Interviewer: The starting design is a nanobody against a DUF2218 domain-containing protein from Sphingomonas.

The target sequence is: MTNQCEGRVATASASRYLQQLCKHWSRRFAVEFDAATGRVPFDNGAVLELTAHDDSLALVLSVPTDGNDDRMRGVVEEHLNRFAFREAPLPFEWQEWKVNGHD

The nanobody starts as: QVQLQESGGGLVQAGGSLRLSCAASGTTISDNWSGWYRQAPGKERELVAGIDDDGDAGYADSVKSRFTISRDNAKNTVYLQMNSLKPEDTAVYYCAADDVGLLDYLYWGQGTQVTVSS

Co-folded model of the target and the binder:
């Protein structure tokens, strides 16, 4: 059982930030990515999926129902803001957390 | 164990220059994001400049064009060149490093004081 949160960041540099973030985390996690999509499976069971569009970066964050929702969202925001420093703070727009029936 | 040691702070007149250094051990800074933060009395710590593992640098608007972040990979050291200093740049400057060994924390140095007199 996971909680899932969809997010979006308005930026013209979505593919650049996606690749920087995925490259950074590929040193520790089994990340799969290209210029348009990425998937970061963290070692605590959380998964971040990224999709780069021309004018935005789309995010899907799935977190096990163990109380780490806000922590993992903060991890994502802090890392993206570091890589996107020239336009930070990034304008994150998150939807409400939803319970996902995936085990 | 990751350790970060800042140096190069001090007292300087407005319009002057300083170069801060951050020597790292226990991590390879060229594999990671590194940055400089500052904290003035009574204010929150703010990110001033960052450099990623590809060498791309970014700056806060308040220091853009006056400060330059760089690193020397052979010395495992990050630098902050501060030119055209203003009294409002007065703060404790902290080196920070992101290492994948710590998912949601930065490693921090102890800080070095920069004081710019008018």
């Amino acid at each position: 059982m996971t909680n899932q949160c969809e997010g979006r960041v308005a930026t013209a540099s979505a593919s650049r930030y996606l690749q920087q973030l995925c490259k950074h985390w590929s040193r520790r996690f089994a990340v799969e990515f290209d210029a348009a999509t990425g998937r970061v499976p963290f070692d605590n069971g959380a998964v971040l999926e990224l999709t780069a569009h021309d004018d935005s970066l789309a995010l899907v964050l799935s977190v096990p129902t163990d109380g780490n929702d806000d922590r993992m969202r903060g991890v994502v925001e802090e890392h993206l803001n570091r890589f996107a420093f020239r336009e930070a703070p990034l304008p994150f727009e998150w939807q409400e957390w939803k319970v996902n029936g995936h085990d | 164990q990751v350790q970060l040691q800042e140096s190069g702070g001090g007292l300087v007149q407005a319009g002057g220059s300083l170069r801060l250094s951050c020597a790292a051990s226990g991590t390879t800074i060229s594999d990671n994001w590194s940055g400089w933060y500052r904290q003035a009395p009574g204010k929150e710590r703010e990110l001033v400049a960052g450099i990623d593992d590809d060498g791309d640098a970014g700056y806060a608007d308040s220091v853009k064009s006056r400060f330059t972040i760089s690193r020397d990979n052979a010395k495992n050291t990050v630098y902050l060149q501060m030119n055209s200093l203003k009294p409002e740049d007065t703060a404790v400057y902290y080196c920070a490093a992101d290492d994948v060994g710590l998912l949601d924390y930065l490693y921090w140095g102890q800080g070095t004081q920069v004081t710019v007199s008018s």

How does it sit?

Designer: Every structure and outcome here is a computed prediction, with nothing measured at the bench. Numbering runs sequentially along each chain.

The binder lies across a largely helical surface rich in positive charge. Its Asp31, Asp54, Asp56, Asp98 and Asp104 form salt bridges with the target's Arg27, Lys23, Arg16, Arg82 and Arg71, respectively. In CDR3, Leu103 rests against the target's Phe29, Phe42 and Val75, while the binder's framework touches Phe85.

Interviewer: Is binding impaired by N32F+V100P?

Designer: Not at all; it's predicted to be greatly enhanced, and this candidate becomes the parent. In CDR1, Phe32 gives up the hydrogen bond Asn32 makes to the target's Arg27. In CDR3, Pro100 keeps valine's contact with the target's His24 and trades Arg28 for Trp25 and Arg27. The binder's Trp33 also reaches the target's Phe83. Proline may stiffen the loop usefully, but neither mutation can be credited alone.

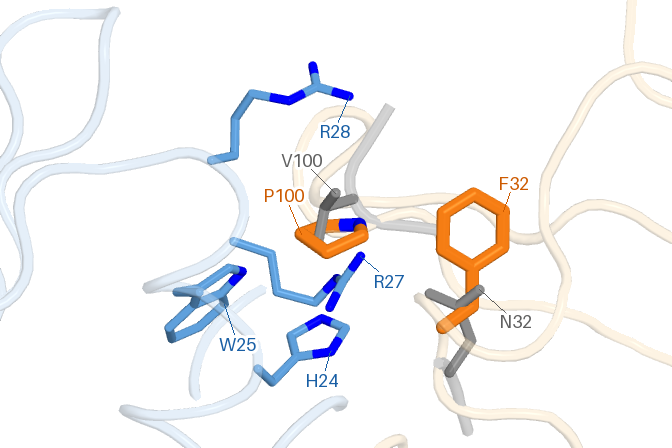
V100P+N32F near the target's His24, Trp25, Arg27 and Arg28, with old side chains gray, new ones orange and target residues blue. Dashes in these pictures mark polar contacts in a single prediction; the discussion ignores those that don't recur across predictions.

Interviewer: Does P100W favour binding or disfavour it?

Designer: It strongly disfavours it in the prediction. Pro100 nestles against the target's His24, Trp25 and Arg27, whereas the tryptophan candidate has no reliable placement. The large ring probably doesn't fit, and the loop loses proline's constraint.

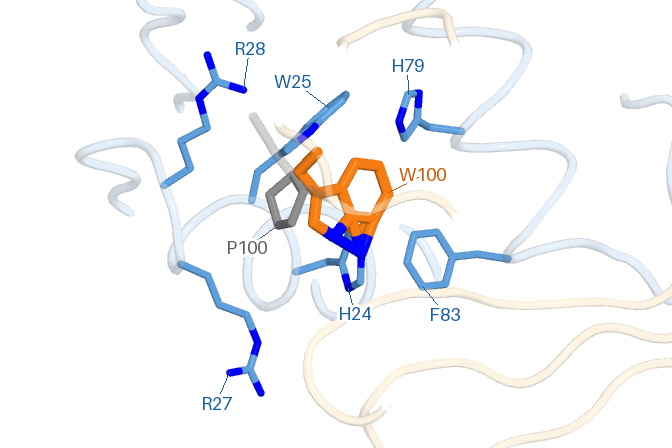
P100W with the target's His24, Trp25, Arg27, Arg28, His79 and Phe83.

Interviewer: Quick question: does G101D make the binder bind better?

Designer: No, it's predicted to bind far worse. Gly101 in CDR3 only grazes the target's Arg28, while aspartate lies against it and forms a salt bridge. That attractive contact doesn't explain the loss. Perhaps the loop needs a backbone shape that glycine adopts more easily.

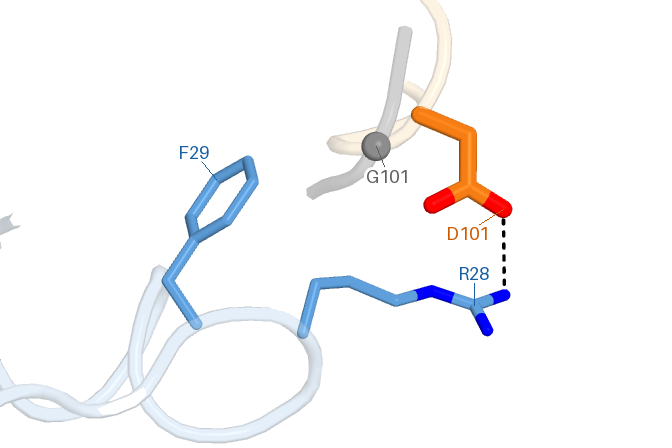
G101D beside the target's Arg28 and Phe29.

Interviewer: If D54R+P100G were built, would it beat the parent?

Designer: Probably not; it's predicted to fall far short, with no dependable docking position. Arginine reverses the CDR2 charge that pairs with the target's Lys23, and glycine removes the ring lying against His24, Trp25 and Arg27. Either could be responsible.

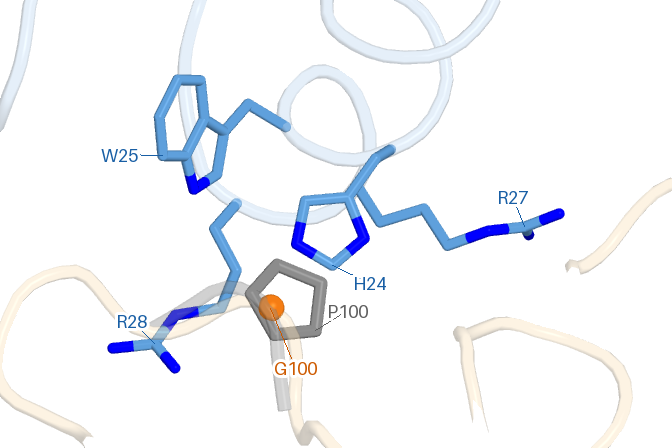
P100G with the target's His24, Trp25, Arg27 and Arg28.

Interviewer: Choose one label for D31F: beneficial, detrimental or neutral.

Designer: Neutral, as modelled, so the parent stays. Phenylalanine in CDR1 still leans on the target's Arg27, but loses Asp31's salt bridge and backbone hydrogen bond to it. An aromatic face against arginine may make up the difference.

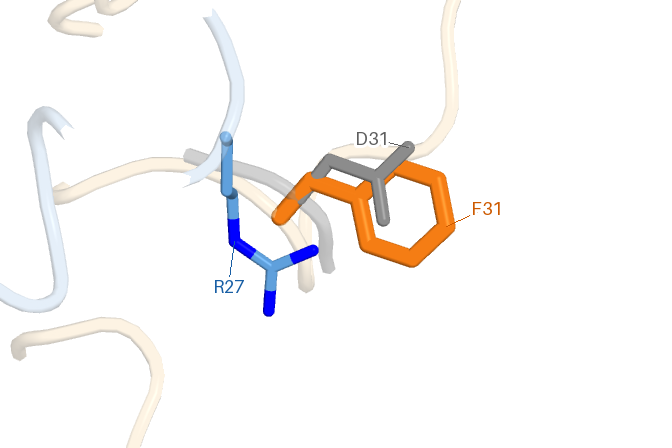
D31F next to the target's Arg27.

Interviewer: Gain, loss or no change from L103I?

Designer: A predicted loss. The parent's Leu103 touches the target's Phe29, Phe42, Met72 and Val75, and isoleucine keeps all but Val75. Both are hydrophobic and equal in size, but isoleucine branches nearer the backbone, so this patch seems sensitive to shape.

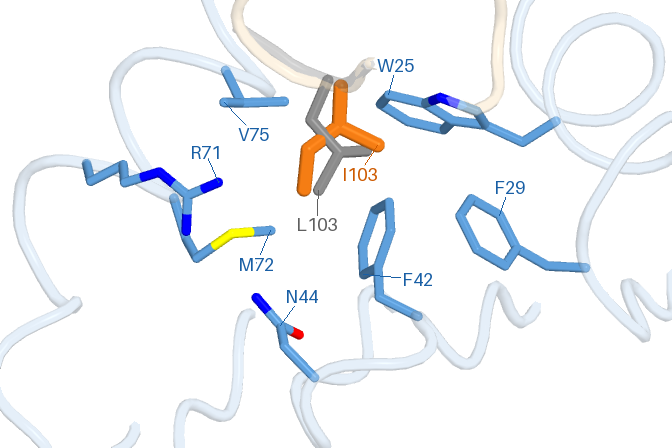
L103I among target residues including Phe29, Phe42, Met72 and Val75.

Interviewer: Does D31K+P100I impair binding?

Designer: Yes, severely, according to the prediction, and the binder's placement becomes uncertain. Lysine puts a positive charge where Asp31 pairs with the target's Arg27, while isoleucine replaces the compact proline beside His24 and Trp25. Repulsion and poor fit are both plausible, and I can't separate them.

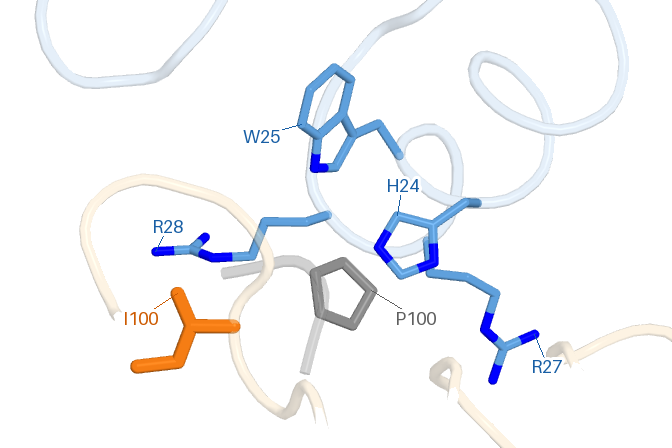
P100I with the target's His24, Trp25, Arg27 and Arg28.

Interviewer: Is D104P favourable or unfavourable?

Designer: Very unfavourable, as computed. Asp104 in CDR3 touches the target's Arg71 and Val75 and forms a salt bridge with Arg71. With proline, no convincing complex emerges. It removes the charge and restricts the backbone, which may distort the loop beside the binder's Leu103.

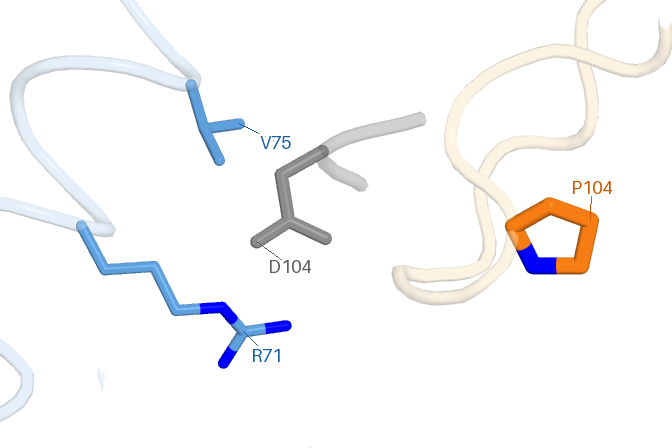
D104P laid onto the parent's pose, beside the target's Arg71 and Val75.

Interviewer: Does D54R on its own improve binding?

Designer: No, predicted binding drops sharply. The salt bridge with the target's Lys23 disappears, and the new arginine sits near the target's Arg16, where like charges should repel. The binder's Pro100 also loses contact with the target's Trp25. This mutation alone could therefore account for the earlier D54R+P100G result.

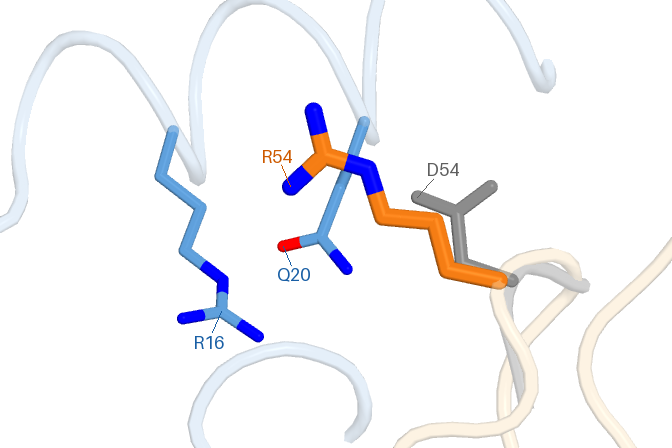
D54R near the target's Arg16 and Gln20, with the old binder laid onto the new pose.

Interviewer: Would a D104N candidate beat the parent?

Designer: Probably not; it's expected to bind worse. Asparagine still touches the target's Val75 but lets go of Arg71, salt bridge included. Since it is nearly aspartate's shape without the charge, the charge itself appears to matter.

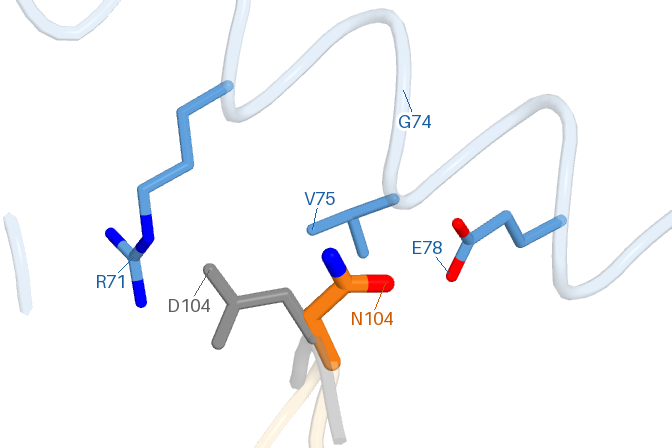
D104N with the target's Arg71, Gly74, Val75 and Glu78.

Interviewer: Which label fits D53S: beneficial, detrimental or neutral?

Designer: Beneficial in the prediction, and it becomes the parent. Asp53 in CDR2 only brushes the target's Lys23 and Arg27, and serine just brushes Arg27. Elsewhere, the binder's Asp56 and Asp61 gain salt bridges with the target's Lys23 and Arg86, respectively, though hydrogen bonds to Arg27 and Gln20 go. Thinning a crowded run of aspartates may let the others settle better.

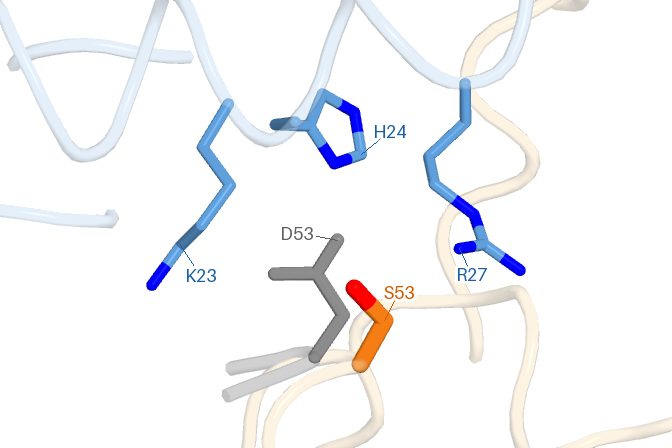
D53S near the target's Lys23, His24 and Arg27.

Interviewer: Is D31Y+D104W a gain, a loss or no change?

Designer: A loss, as modelled. Tyr31 stays against the target's Arg27, and Trp104 adds Met72 to the contacts with Arg71 and Val75, but neither can keep aspartate's salt bridge. The newly gained bridges to Lys23 and Arg86 vanish too. Extra contact apparently doesn't repay the lost charge pairing, though each mutation's share is unknown.

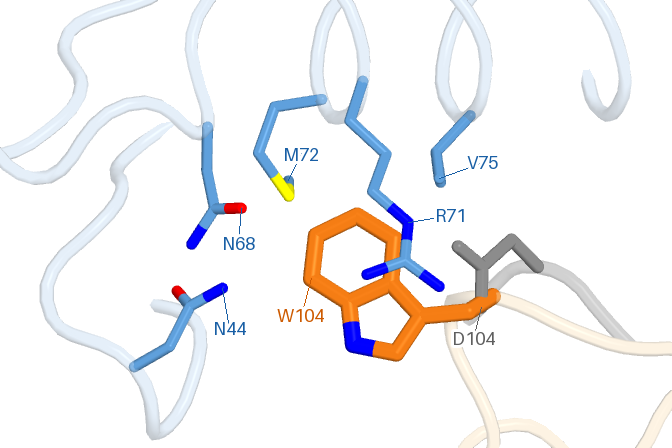
D104W among target residues including Arg71, Met72 and Val75.

Interviewer: Is binding impaired by D98L?

Designer: Yes, it's predicted to be badly impaired. Asp98 in CDR3 hydrogen-bonds to the target's His24 and His79 and forms a salt bridge with Arg82. Leucine touches the same residues but can make none of those bonds. Filling the space seems insufficient where the partners are polar.

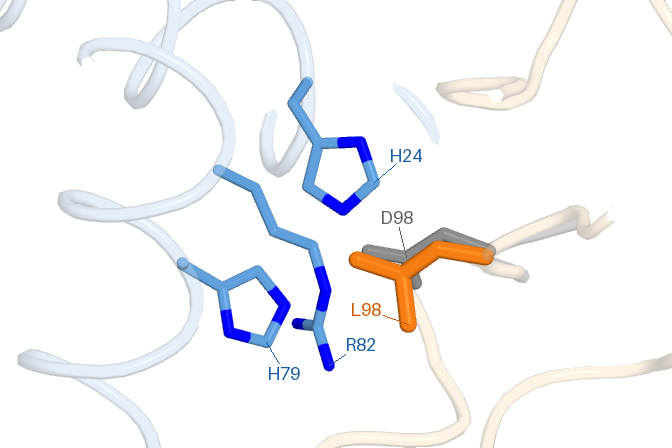
D98L with the target's His24, His79 and Arg82.

Interviewer: Does Y105K favour binding or disfavour it?

Designer: It disfavours predicted binding. Neither side chain at this CDR3 position has lasting contact with the target, so any effect looks indirect. The binder's Asp56 and Asp61 lose their salt bridges to the target's Lys23 and Arg86. Tyrosine may support the loop, or added positive charge may suit this basic surface poorly.

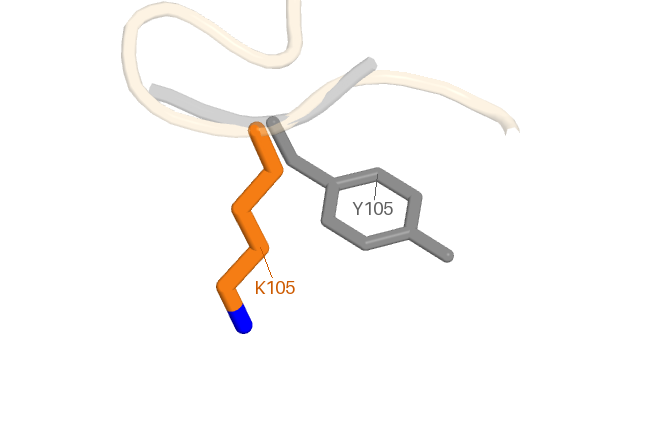
Y105K, with no target residue close enough to be drawn.

Interviewer: And does L106Q make it bind better?

Designer: No, computed binding is worse. Both leucine and glutamine at this CDR3 position lie against the target's Arg82, so the contacts don't explain it. Leucine may simply suit the arginine's hydrocarbon stem better.

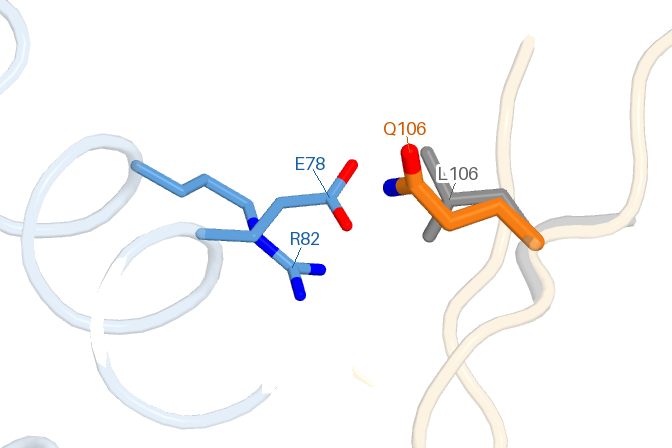
L106Q beside the target's Glu78 and Arg82.

Interviewer: Assuming T28S were built, would it beat the parent?

Designer: Most likely, yes; it's predicted to bind better and becomes the parent. Neither threonine nor serine at this CDR1 position holds a contact with the target. The binder's Asp98 now lies closely against the target's Arg82, while Leu106 leaves it. Losing a methyl group might subtly shift the loops, but the cause is unclear.

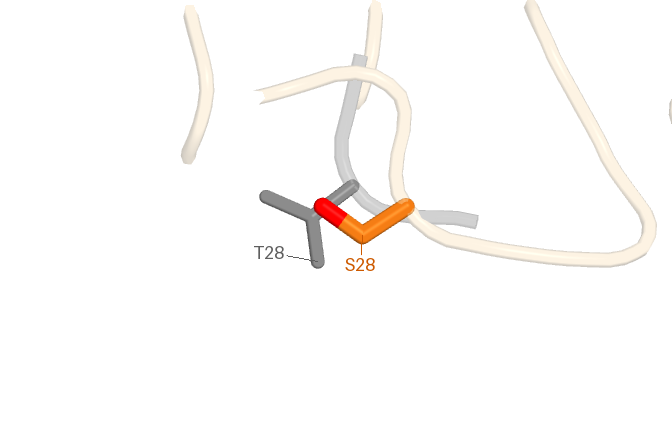
T28S, with no target residue near enough to be drawn.

Interviewer: Beneficial, detrimental or neutral for D31A?

Designer: Detrimental, by prediction. In this parent, Asp31 forms salt bridges with the target's Arg27 and Arg28, and alanine keeps only a touch on Arg27. Phenylalanine is tolerated here in an earlier parent, so charge may not be essential, but alanine offers neither charge nor a broad face.

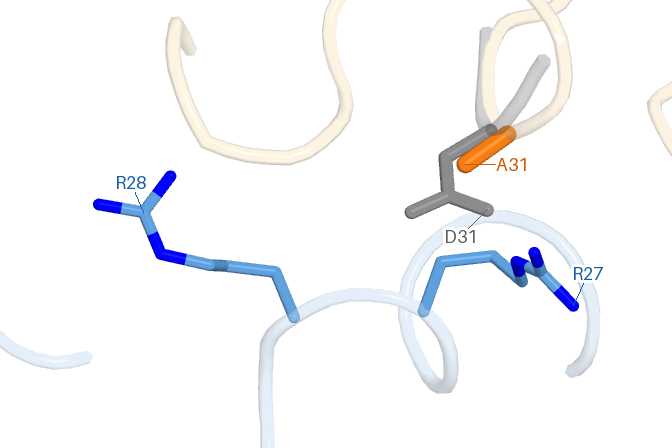
D31A beside the target's Arg27 and Arg28.

Interviewer: Which design is best overall?

Designer: The one carrying T28S+N32F+D53S+V100P. It's predicted to bind far better than the start, and its interface is modelled with confidence.

Its sequence is: QVQLQESGGGLVQAGGSLRLSCAASGTSISDFWSGWYRQAPGKERELVAGIDSDGDAGYADSVKSRFTISRDNAKNTVYLQMNSLKPEDTAVYYCAADDPGLLDYLYWGQGTQVTVSS

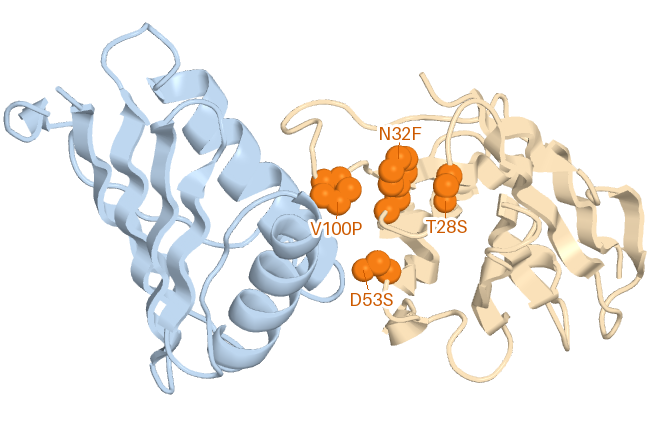
The whole final complex, with the target pale blue, the binder pale orange and side chains that differ from the start as orange spheres.

Interviewer: So what does this target want from a binder?

Designer: The predictions favour well-placed acidic side chains around a closely fitting CDR3. The binder's Asp98 serves the target's His24, His79 and Arg82, Asp104 pairs with Arg71, and Asp54 joins Asp52 and Asp56 around Lys23. Binder position 31 seems to need aspartate or an aromatic ring against the target's Arg27.

For shape, they favour a compact proline at binder position 100, glycine beside it at 101, and leucine at 103 against the target's Phe29, Phe42, Met72 and Val75. Tyr105 and Leu106 are worth keeping in the binder, and serine is preferred at 28 and 53, despite little or no direct contact.

Avoid adding positive charge, putting a bulky ring at 100, or neutralizing Asp98 or Asp104. Extra acid isn't automatically useful either: the predictions favour it where it meets a partner and the loop can accommodate it.